Engineer: A leucine sits exposed on a helix of our target, bacterial lactoylglutathione lyase, beside a loop carrying glycine and proline. We start from a 78-residue minibinder.

Target: MKLEHVAIWTTDLERLKAYYTTYFLGVPNQKYTNPNTLFQSYFLTFGSGARLELMSKPEIPVNNNDTIDRQHLGIIHLAFGVPTKADVDQMALKLQTAGFKILRGPRITGDGYYEFETLDPDNNRIEVTTLA

Starting binder: KLNVESKLVRAFISLSAYIVEDYAEAKKKGDKQDMKDARDFFRAFEKSDDPNIKLVAKLAKNSSSVEDFEKKLKKAQQ

Computed backbone of the complex, before any changes:
Amino acid sequence: MKLEHVAIWTTDLERLKAYYTTYFLGVPNQKYTNPNTLFQSYFLTFGSGARLELMSKPEIPVNNNDTIDRQHLGIIHLAFGVPTKADVDQMALKLQTAGFKILRGPRITGDGYYEFETLDPDNNRIEVTTLA
Amino acid sequence: KLNVESKLVRAFISLSAYIVEDYAEAKKKGDKQDMKDARDFFRAFEKSDDPNIKLVAKLAKNSSSVEDFEKKLKKAQQ
């Protein structure tokens, strides 16, 4: 058994797809559209491992959880592994250059990873991490 | 002389200011590992082929606070 994918709702499917394809090298499939419900989705592949499903549909309620200053029960973040400490550093600079804030790090964690945190365009928490 | 016209250099300045702030906080707490991580970050960028990135990293590594870093940046642009 393996985790095949995680799914997230978004109000701007193309913006969120562009974020993960541009900065995390996600490879999208062909967009799916249900013409009756107007549901749309992409699956993004990141080398080997779980896929990320991005979904949109009219009238999906907004998430009022404060992911910036507070955390809530449930799924907290997505974590993307990169090969080296230098890759973590370069990723932090690349995201900062594109206008995305770095929330924490880069730093070595108590459990021996080198990582930083950021937010995607929908304020989902993202970790970029490698073994230290 | 530091040239800050490029978006990359300005972004690195902003990121560097954040890391200097982390260093200053780590020093106040006596957190030697976080102090080392901040310094190691700047040492890695002192090896950059971009002379402006290299200079910013050097200035940030030698700064005790964001205010100190900003003062050094202003001087380096003259």
């Amino acid at each position: 058994m393996k985790l095949e994918h995680v799914a997230i709702w978004t109000t701007d499917l193309e913006r969120l797809k562009a974020y993960y394809t541009t900065y995390f090298l996600g490879v999208p499939n062909q967009k799916y559209t249900n013409p009756n419900t107007l549901f749309q989705s992409y699956f993004l592949t990141f080398g080997s491992g779980a896929r990320l499903e991005l979904m949109s549909k009219p009238e999906i309620p907004v998430n009022n959880n404060d992911t910036i200053d507070r955390q809530h029960l449930g799924i907290i973040h997505l974590a993307f592994g990169v090969p080296t400490k230098a890759d973590v550093d370069q990723m932090a600079l690349k995201l900062q250059t594109a206008g995305f804030k770095i929330l924490r790090g880069p730093r070595i964690t108590g459990d021996g990873y080198y990582e930083f945190e950021t937010l995607d365009p929908d304020n989902n928490r993202i970790e970029v991490t490698t073994l230290a | 002389k530091l040239n800050v016209e490029s978006k990359l250099v300005r972004a690195f300045i902003s990121l560097s200011a954040y890391i200097v702030e982390d260093y200053a906080e780590a020093k106040k707490k006596g957190d030697k590992q976080d102090m080392k991580d901040a310094r190691d970050f700047f040492r890695a960028f002192e090896k950059s082929d971009d002379p402006n990135i290299k200079l910013v990293a050097k200035l940030a590594k030698n700064s005790s606070s964001v205010e100190d870093f900003e003062k050094k940046l202003k001087k380096a642009q003259q």

Analyst: That is the target's Leu93, and the binder faces it with two helices. Residues we number 85 or higher are the target's, and the rest are the binder's. All structures and binding effects here are a model's estimates, not measurements.

Engineer: The binder's Leu8 and Phe12 both rest on Leu93, while Asp22 grazes Gly105 and Arg107. Does L8I+F12W+D22E compromise predicted recognition?

Analyst: Yes, severely. The mutant has no reliable placement. Tryptophan may be too bulky beside Leu93, but the three replacements cannot be separated.

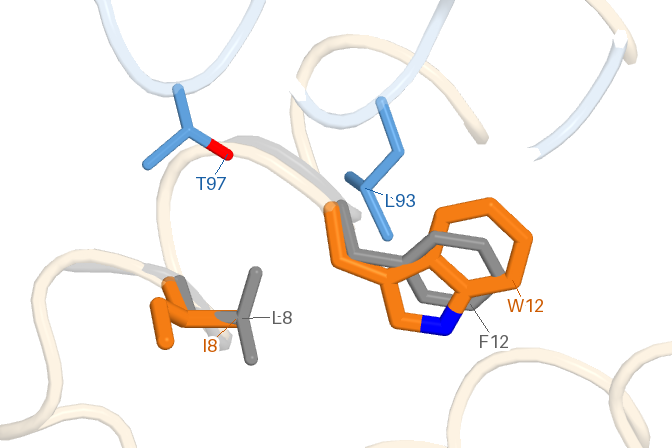
L8I and F12W overlaid on the earlier pose near Leu93 and Thr97, with old side chains gray, new ones orange and target residues blue. Here and below, any dashes link polar atoms that lie close in one sampled model; the text follows the consensus of the predictions, so the two can differ.

Engineer: Tyr18 lies against Ile102 and hydrogen-bonds to the backbone of Leu103, Arg104 and Gly105. Tell me plainly whether L8F+Y18I helps or harms modelled binding.

Analyst: It harms it greatly, leaving no trustworthy pose. Isoleucine's side chain cannot hydrogen-bond to that loop, which may matter, though Phe8 could also crowd Leu93.

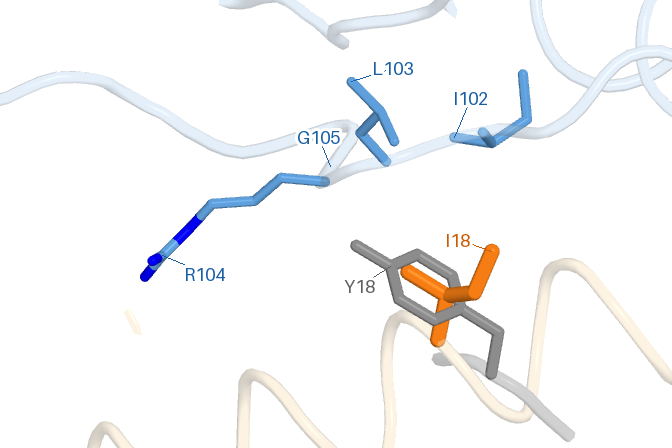
Y18I beside the target's Ile102, Leu103, Arg104 and Gly105.

Engineer: Ala11 meets Gln96 and Thr97. Leu15 sits among Ala92, Leu93, Gln96 and Ile102, and Phe45 covers Asp89, Gln90 and Leu93. True or false: A11L+L15M+F45L would boost predicted affinity.

Analyst: False; it plunges, and the docking is uncertain. Leucine may not fit where alanine already touches the target helix, although two other packing residues change too.

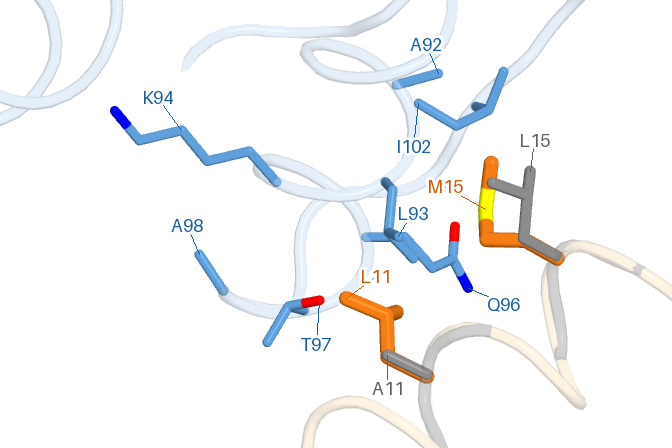
A11L and L15M overlaid on the earlier pose near Leu93, Gln96, Thr97 and Ile102.

Engineer: Phe12 rests on Leu93, and Ser14 just brushes Gln96. Is F12M+S14D predicted to strengthen or weaken binding?

Analyst: Strengthen it, making this the best design so far. Met12 and Asp14 keep those contacts, and Leu8 gains Thr97. Flexible methionine may settle against Leu93 more easily than a rigid ring, but neither replacement is isolated.

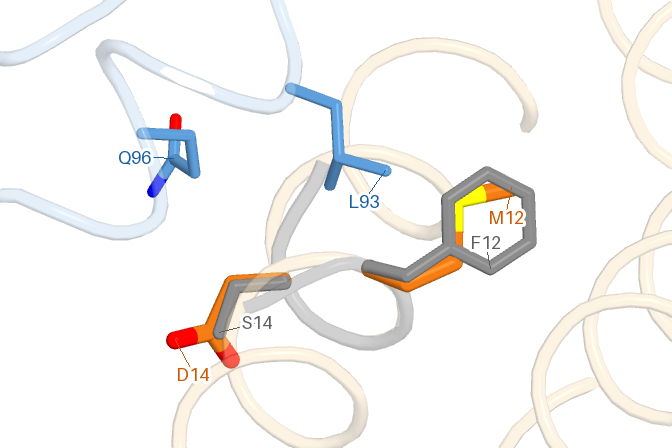
F12M and S14D with the target's Leu93 and Gln96.

Engineer: On that design, Ala11 meets Gln96 and Thr97, and Asp34 forms a salt bridge with Arg107. Does A11G+D34E compromise recognition?

Analyst: No, predicted recognition improves greatly, and both carry forward. Gly11 only skims the target, Asp14 now presses on Gln96, and Glu34 pairs with Arg104. Leu8 loses Thr97, and Asp40 loses a salt bridge with Lys85. Closer approach of the helices or glutamate's longer reach could explain the gain.

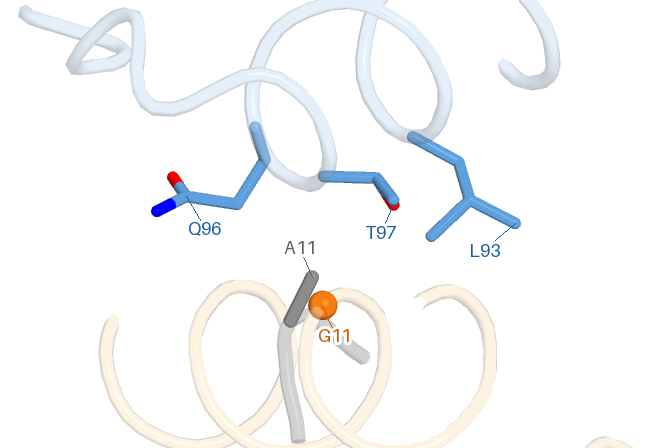
A11G facing the target's Leu93, Gln96 and Thr97.

Engineer: Tyr18 now lies against Ile102 and Arg104, hydrogen-bonding to the Arg104 and Gly105 backbone. Ile19 grazes Gly105 and Pro106. Asp37 contacts Arg107 and Ile108, bonding to the latter's backbone. Does Y18N+I19V+D37A help or harm?

Analyst: It helps predicted binding and becomes the best design so far. Asn18 hydrogen-bonds to the Ile102 and Gly105 backbone, Val19 grazes Pro106, and Ala37 rests on Ile108. Leu15 trades Gln96 for Pro106, Asp22 pairs with Arg104, Gln33 reaches Ile108, and Phe45 leaves Gln90. Together, the smaller side chains may let the binder sit closer to the loop.

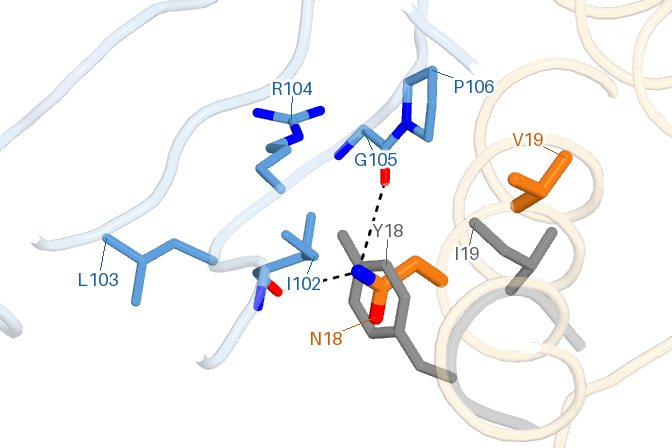
Y18N and I19V along the target's loop from Ile102 to Pro106.

Engineer: Leu8 touches Leu93, and Gly11 skims Leu93, Gln96 and Thr97. True or false: L8E+G11A would raise modelled affinity.

Analyst: False; it stays about level, so we keep neither. Glu8 still touches Leu93, and Ala11 meets Gln96 and Thr97. There seems to be room for a methyl group, so glycine may not be essential.

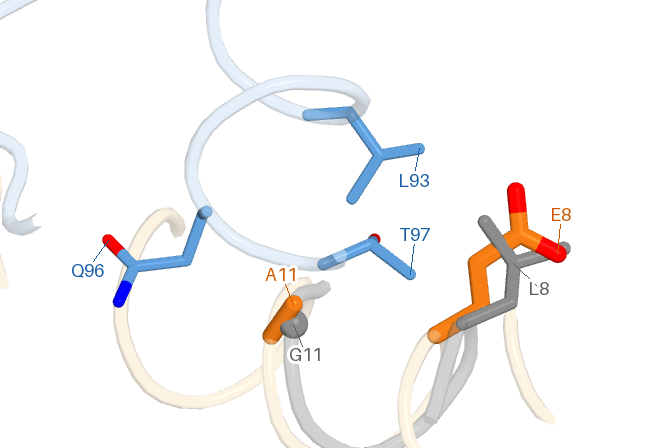
L8E and G11A near the target's Leu93, Gln96 and Thr97.

Engineer: Gly11 has only those light contacts, while Phe45 covers Asp89 and Leu93. Does G11S+F45Y strengthen or weaken binding?

Analyst: It is predicted to weaken it sharply. Ser11 meets Gln96 and hydrogen-bonds to Thr97, and Asp22 gains Arg107, but Tyr45 keeps only Leu93. Either added hydroxyl might be awkward to bury, and a new hydrogen bond need not repay that cost.

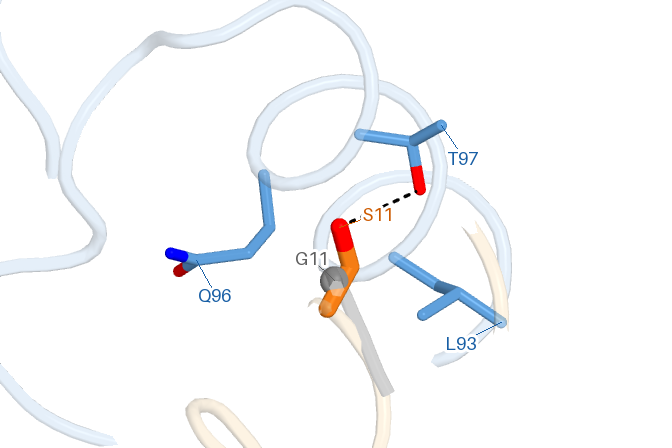
G11S beside the target's Leu93, Gln96 and Thr97.

Engineer: Met12 rests on Leu93 and Ala37 on Ile108. Does G11A+M12F+A37N compromise recognition?

Analyst: Yes, predicted recognition declines. Ala11 meets Gln96 and Thr97, and Phe12 keeps Leu93. Asn37 touches Ile108 and Tyr114 and hydrogen-bonds to Lys85, while Glu34 gains Arg107 and a bond to Ile108's backbone. These added contacts don't explain the decline. Since Ala11 was tolerated earlier, I suspect Phe12 or Asn37.

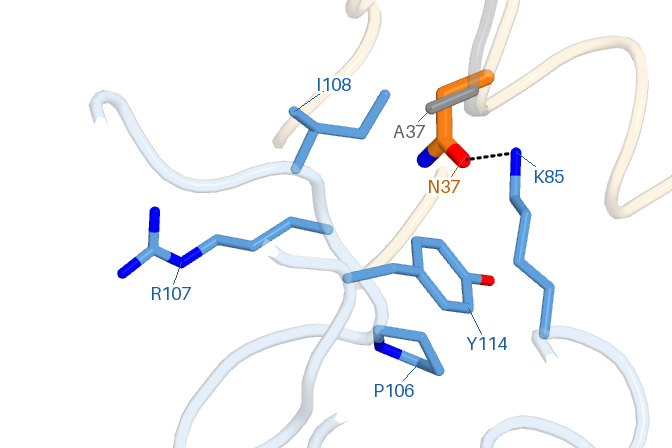
A37N among the target's Lys85, Ile108 and Tyr114.

Engineer: Leu8 touches Leu93, and Asn18 bonds to the Ile102 and Gly105 backbone. Tell me whether L8E+N18S helps or harms.

Analyst: It harms modelled binding. Glu8 keeps Leu93, but Ser18 merely brushes Gly105. The Leu15 contact with Pro106 and the salt bridge from Asp22 to Arg104 both disappear. Glu8 was tolerated before, so serine is probably too short to hold the loop.

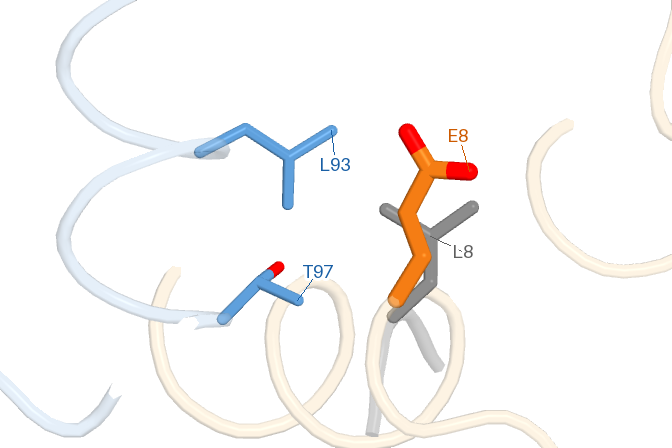
L8E near the target's Leu93 and Thr97.

Engineer: Leu15 nestles among Ala92, Leu93, Ile102 and Pro106, Asn18 holds the loop, and Phe45 covers Asp89 and Leu93. True or false: L15A+N18I+F45H would boost affinity.

Analyst: False; predicted affinity collapses, and no dependable pose emerges. The mutant plausibly gives up hydrophobic packing and backbone hydrogen bonds at once.

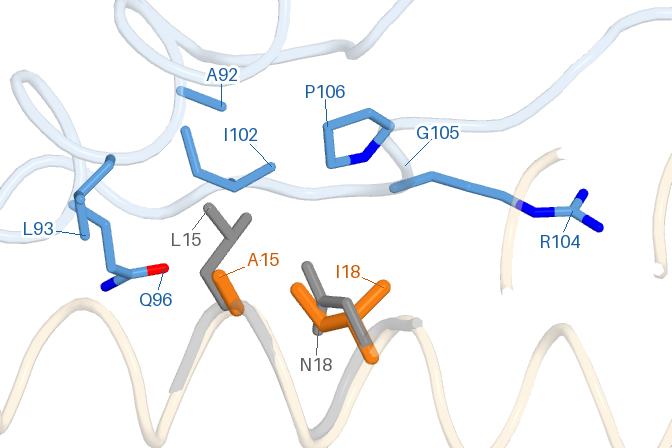
L15A and N18I overlaid on the earlier pose near Ala92, Leu93, Ile102, Gly105 and Pro106.

Engineer: Glu34 and Ala37 both now lean on Ile108. Is E34D+A37D expected to strengthen or weaken binding?

Analyst: Weaken it greatly. Asp37 touches Ile108 and bonds to its backbone, but Asp34 hardly reaches it. Gln33 loses Ile108, Asp22 loses Arg104, and Leu15 slips from Pro106 to Gln96. Restoring both original aspartates seems to shift the binder, perhaps because short, charged side chains suit this hydrophobic spot poorly.

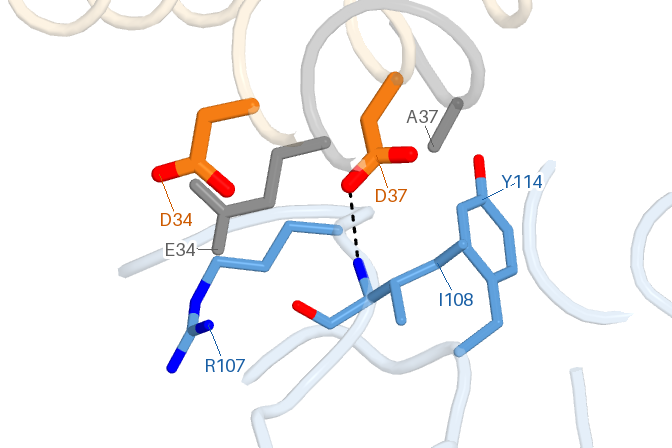
E34D and A37D near the target's Arg107, Ile108 and Tyr114.

Engineer: Leu8 and Leu15 share Leu93, and Leu15 also reaches Ala92, Ile102 and Pro106. Does L8H+L15I compromise recognition?

Analyst: Yes, badly, in the prediction. His8 keeps Leu93, but Ile15 loses both Leu93 and Pro106 while gaining Gln96. The binder's Phe41 also leaves Pro106. Isoleucine branches nearer the backbone than leucine and probably fits this hollow poorly.

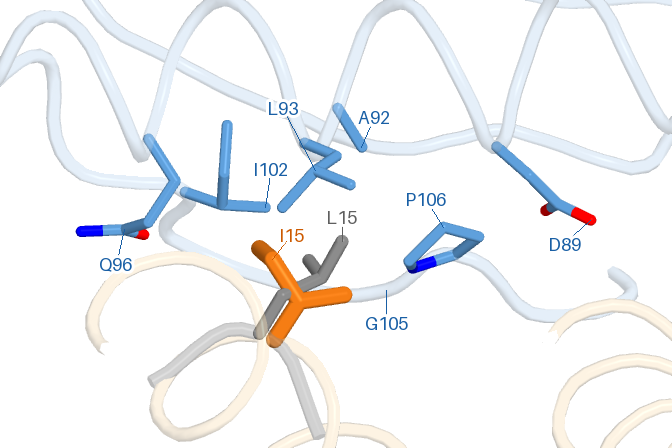
L15I among the target's Ala92, Leu93, Gln96, Ile102 and Pro106.

Engineer: Val19 grazes Pro106, and Glu25 has no lasting target contact. Does V19E+E25I help or harm?

Analyst: It greatly harms predicted binding. Glu19 presses on Pro106, Glu34 gains Arg107, and Ile25 stays clear of the target. Burying a charge against proline may be costly, although Ile25 could affect the binder itself.

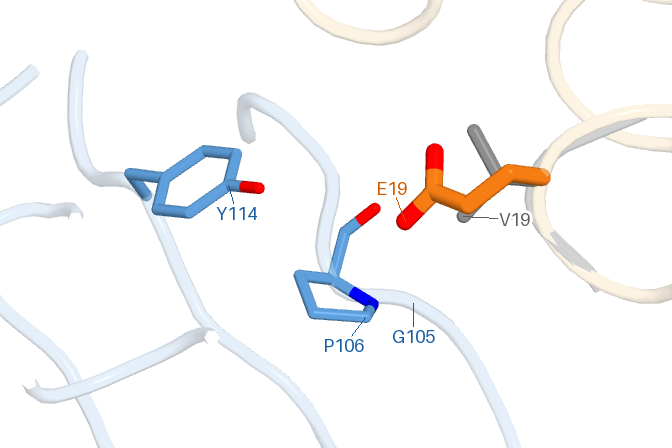
V19E near the target's Gly105, Pro106 and Tyr114.

Engineer: Leu8 touches Leu93, and Asp14 presses on Gln96. True or false: L8I+D14K would increase affinity.

Analyst: False; predicted affinity is about unchanged, so neither is kept. Both contacts persist, suggesting that position 8 is permissive and position 14 needs no particular charge.

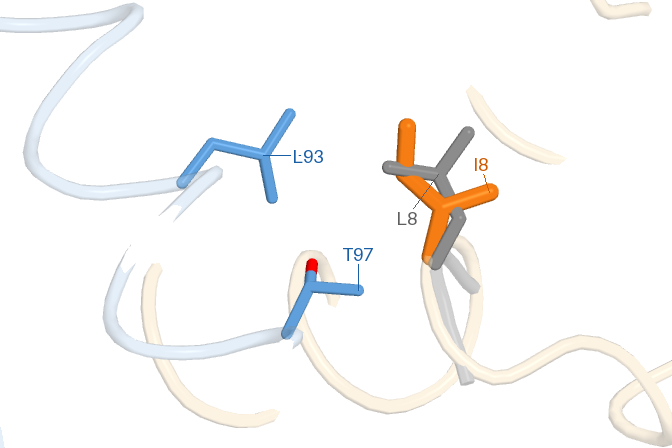
L8I beside the target's Leu93 and Thr97.

Engineer: Leu8 touches Leu93, Leu15 fills its hollow, and Asp22 pairs with Arg104. Does L8K+L15D+D22N strengthen or weaken binding?

Analyst: It is predicted to weaken it drastically, with no credible placement. Aspartate would bring a charge into hydrophobic surroundings, a likely cause, and neutral Asn22 cannot form the salt bridge.

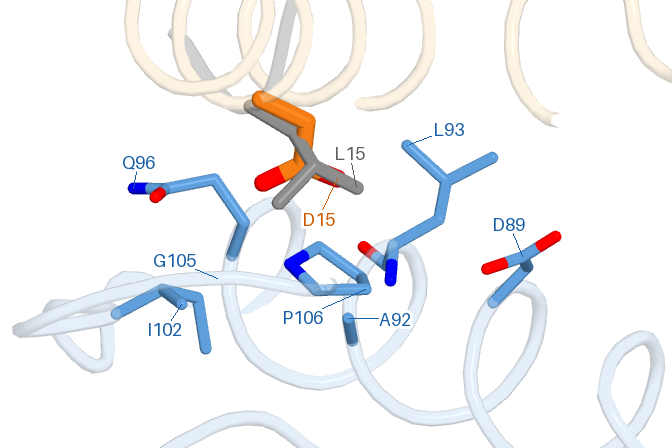
L15D overlaid on the earlier pose near Ala92, Leu93, Ile102 and Pro106.

Engineer: Lys7 brushes Thr97, Leu15 sits in its hollow, and Asn18 bonds to the loop. Does K7D+L15I+N18R compromise recognition?

Analyst: Yes, modelled recognition falls steeply. Asp7 still brushes Thr97, while Ile15 trades Ala92 and Leu93 for Gln96. Arg18 bonds to the Ile102 and Leu103 backbone and lies against Leu103 and Arg104. Phe45 gains Gln90, but Asp22 loses its salt bridge. Isoleucine again appears to fit poorly, and arginine may also repel Arg104.

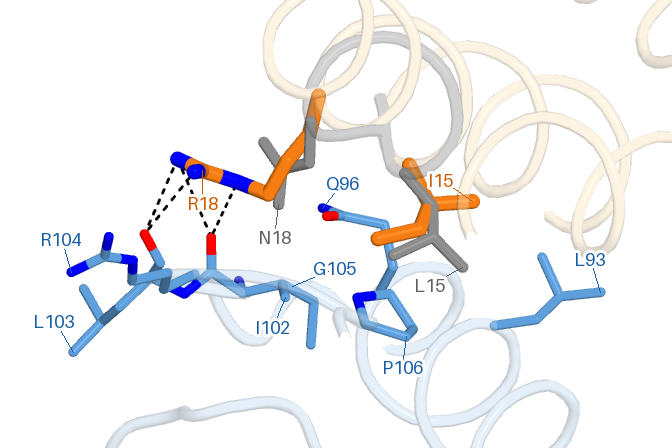
L15I and N18R near the target's Leu93, Gln96 and the loop from Ile102 to Pro106.

Engineer: Which design is best overall?

Analyst: The one carrying A11G+F12M+S14D+Y18N+I19V+D34E+D37A. Its interface is modelled with confidence, and it is predicted to bind far better than the start.

Final binder: KLNVESKLVRGMIDLSANVVEDYAEAKKKGDKQEMKAARDFFRAFEKSDDPNIKLVAKLAKNSSSVEDFEKKLKKAQQ

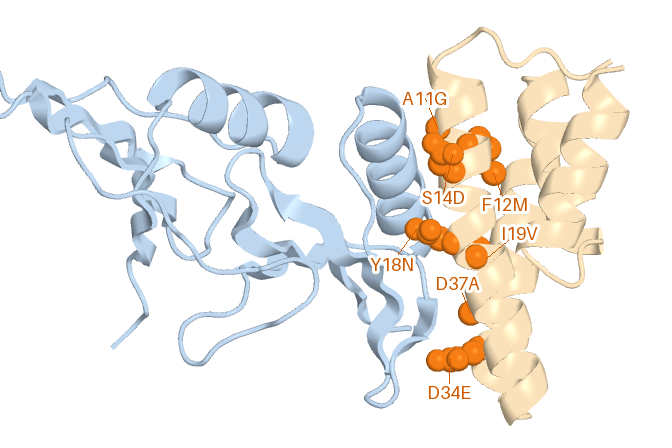
The final complex, with the target pale blue, the binder pale orange and side chains that differ from the start as orange spheres.

Engineer: What does this target want from a binder?

Analyst: The predictions favor a hydrophobic core: Leu15 among the target's Ala92, Leu93, Ile102 and Pro106, flanked by Met12 and Phe45 on Leu93 and Phe41 on Asp89 and Pro106. At the loop, they favor Asn18 bonding to the backbone and Asp22 pairing with Arg104. Ile108 suits a small Ala37, with the longer Gln33 and Glu34 alongside. Position 11 does best as glycine or alanine, while 8 and 14 tolerate some variety.

Because replacements always came in groups, individual preferences are inferences. With that caveat, the predictions argue against replacing Leu15, Asn18 or Phe45, adding bulk at 11 or 12, putting charge at 19, or restoring aspartates at 34 and 37.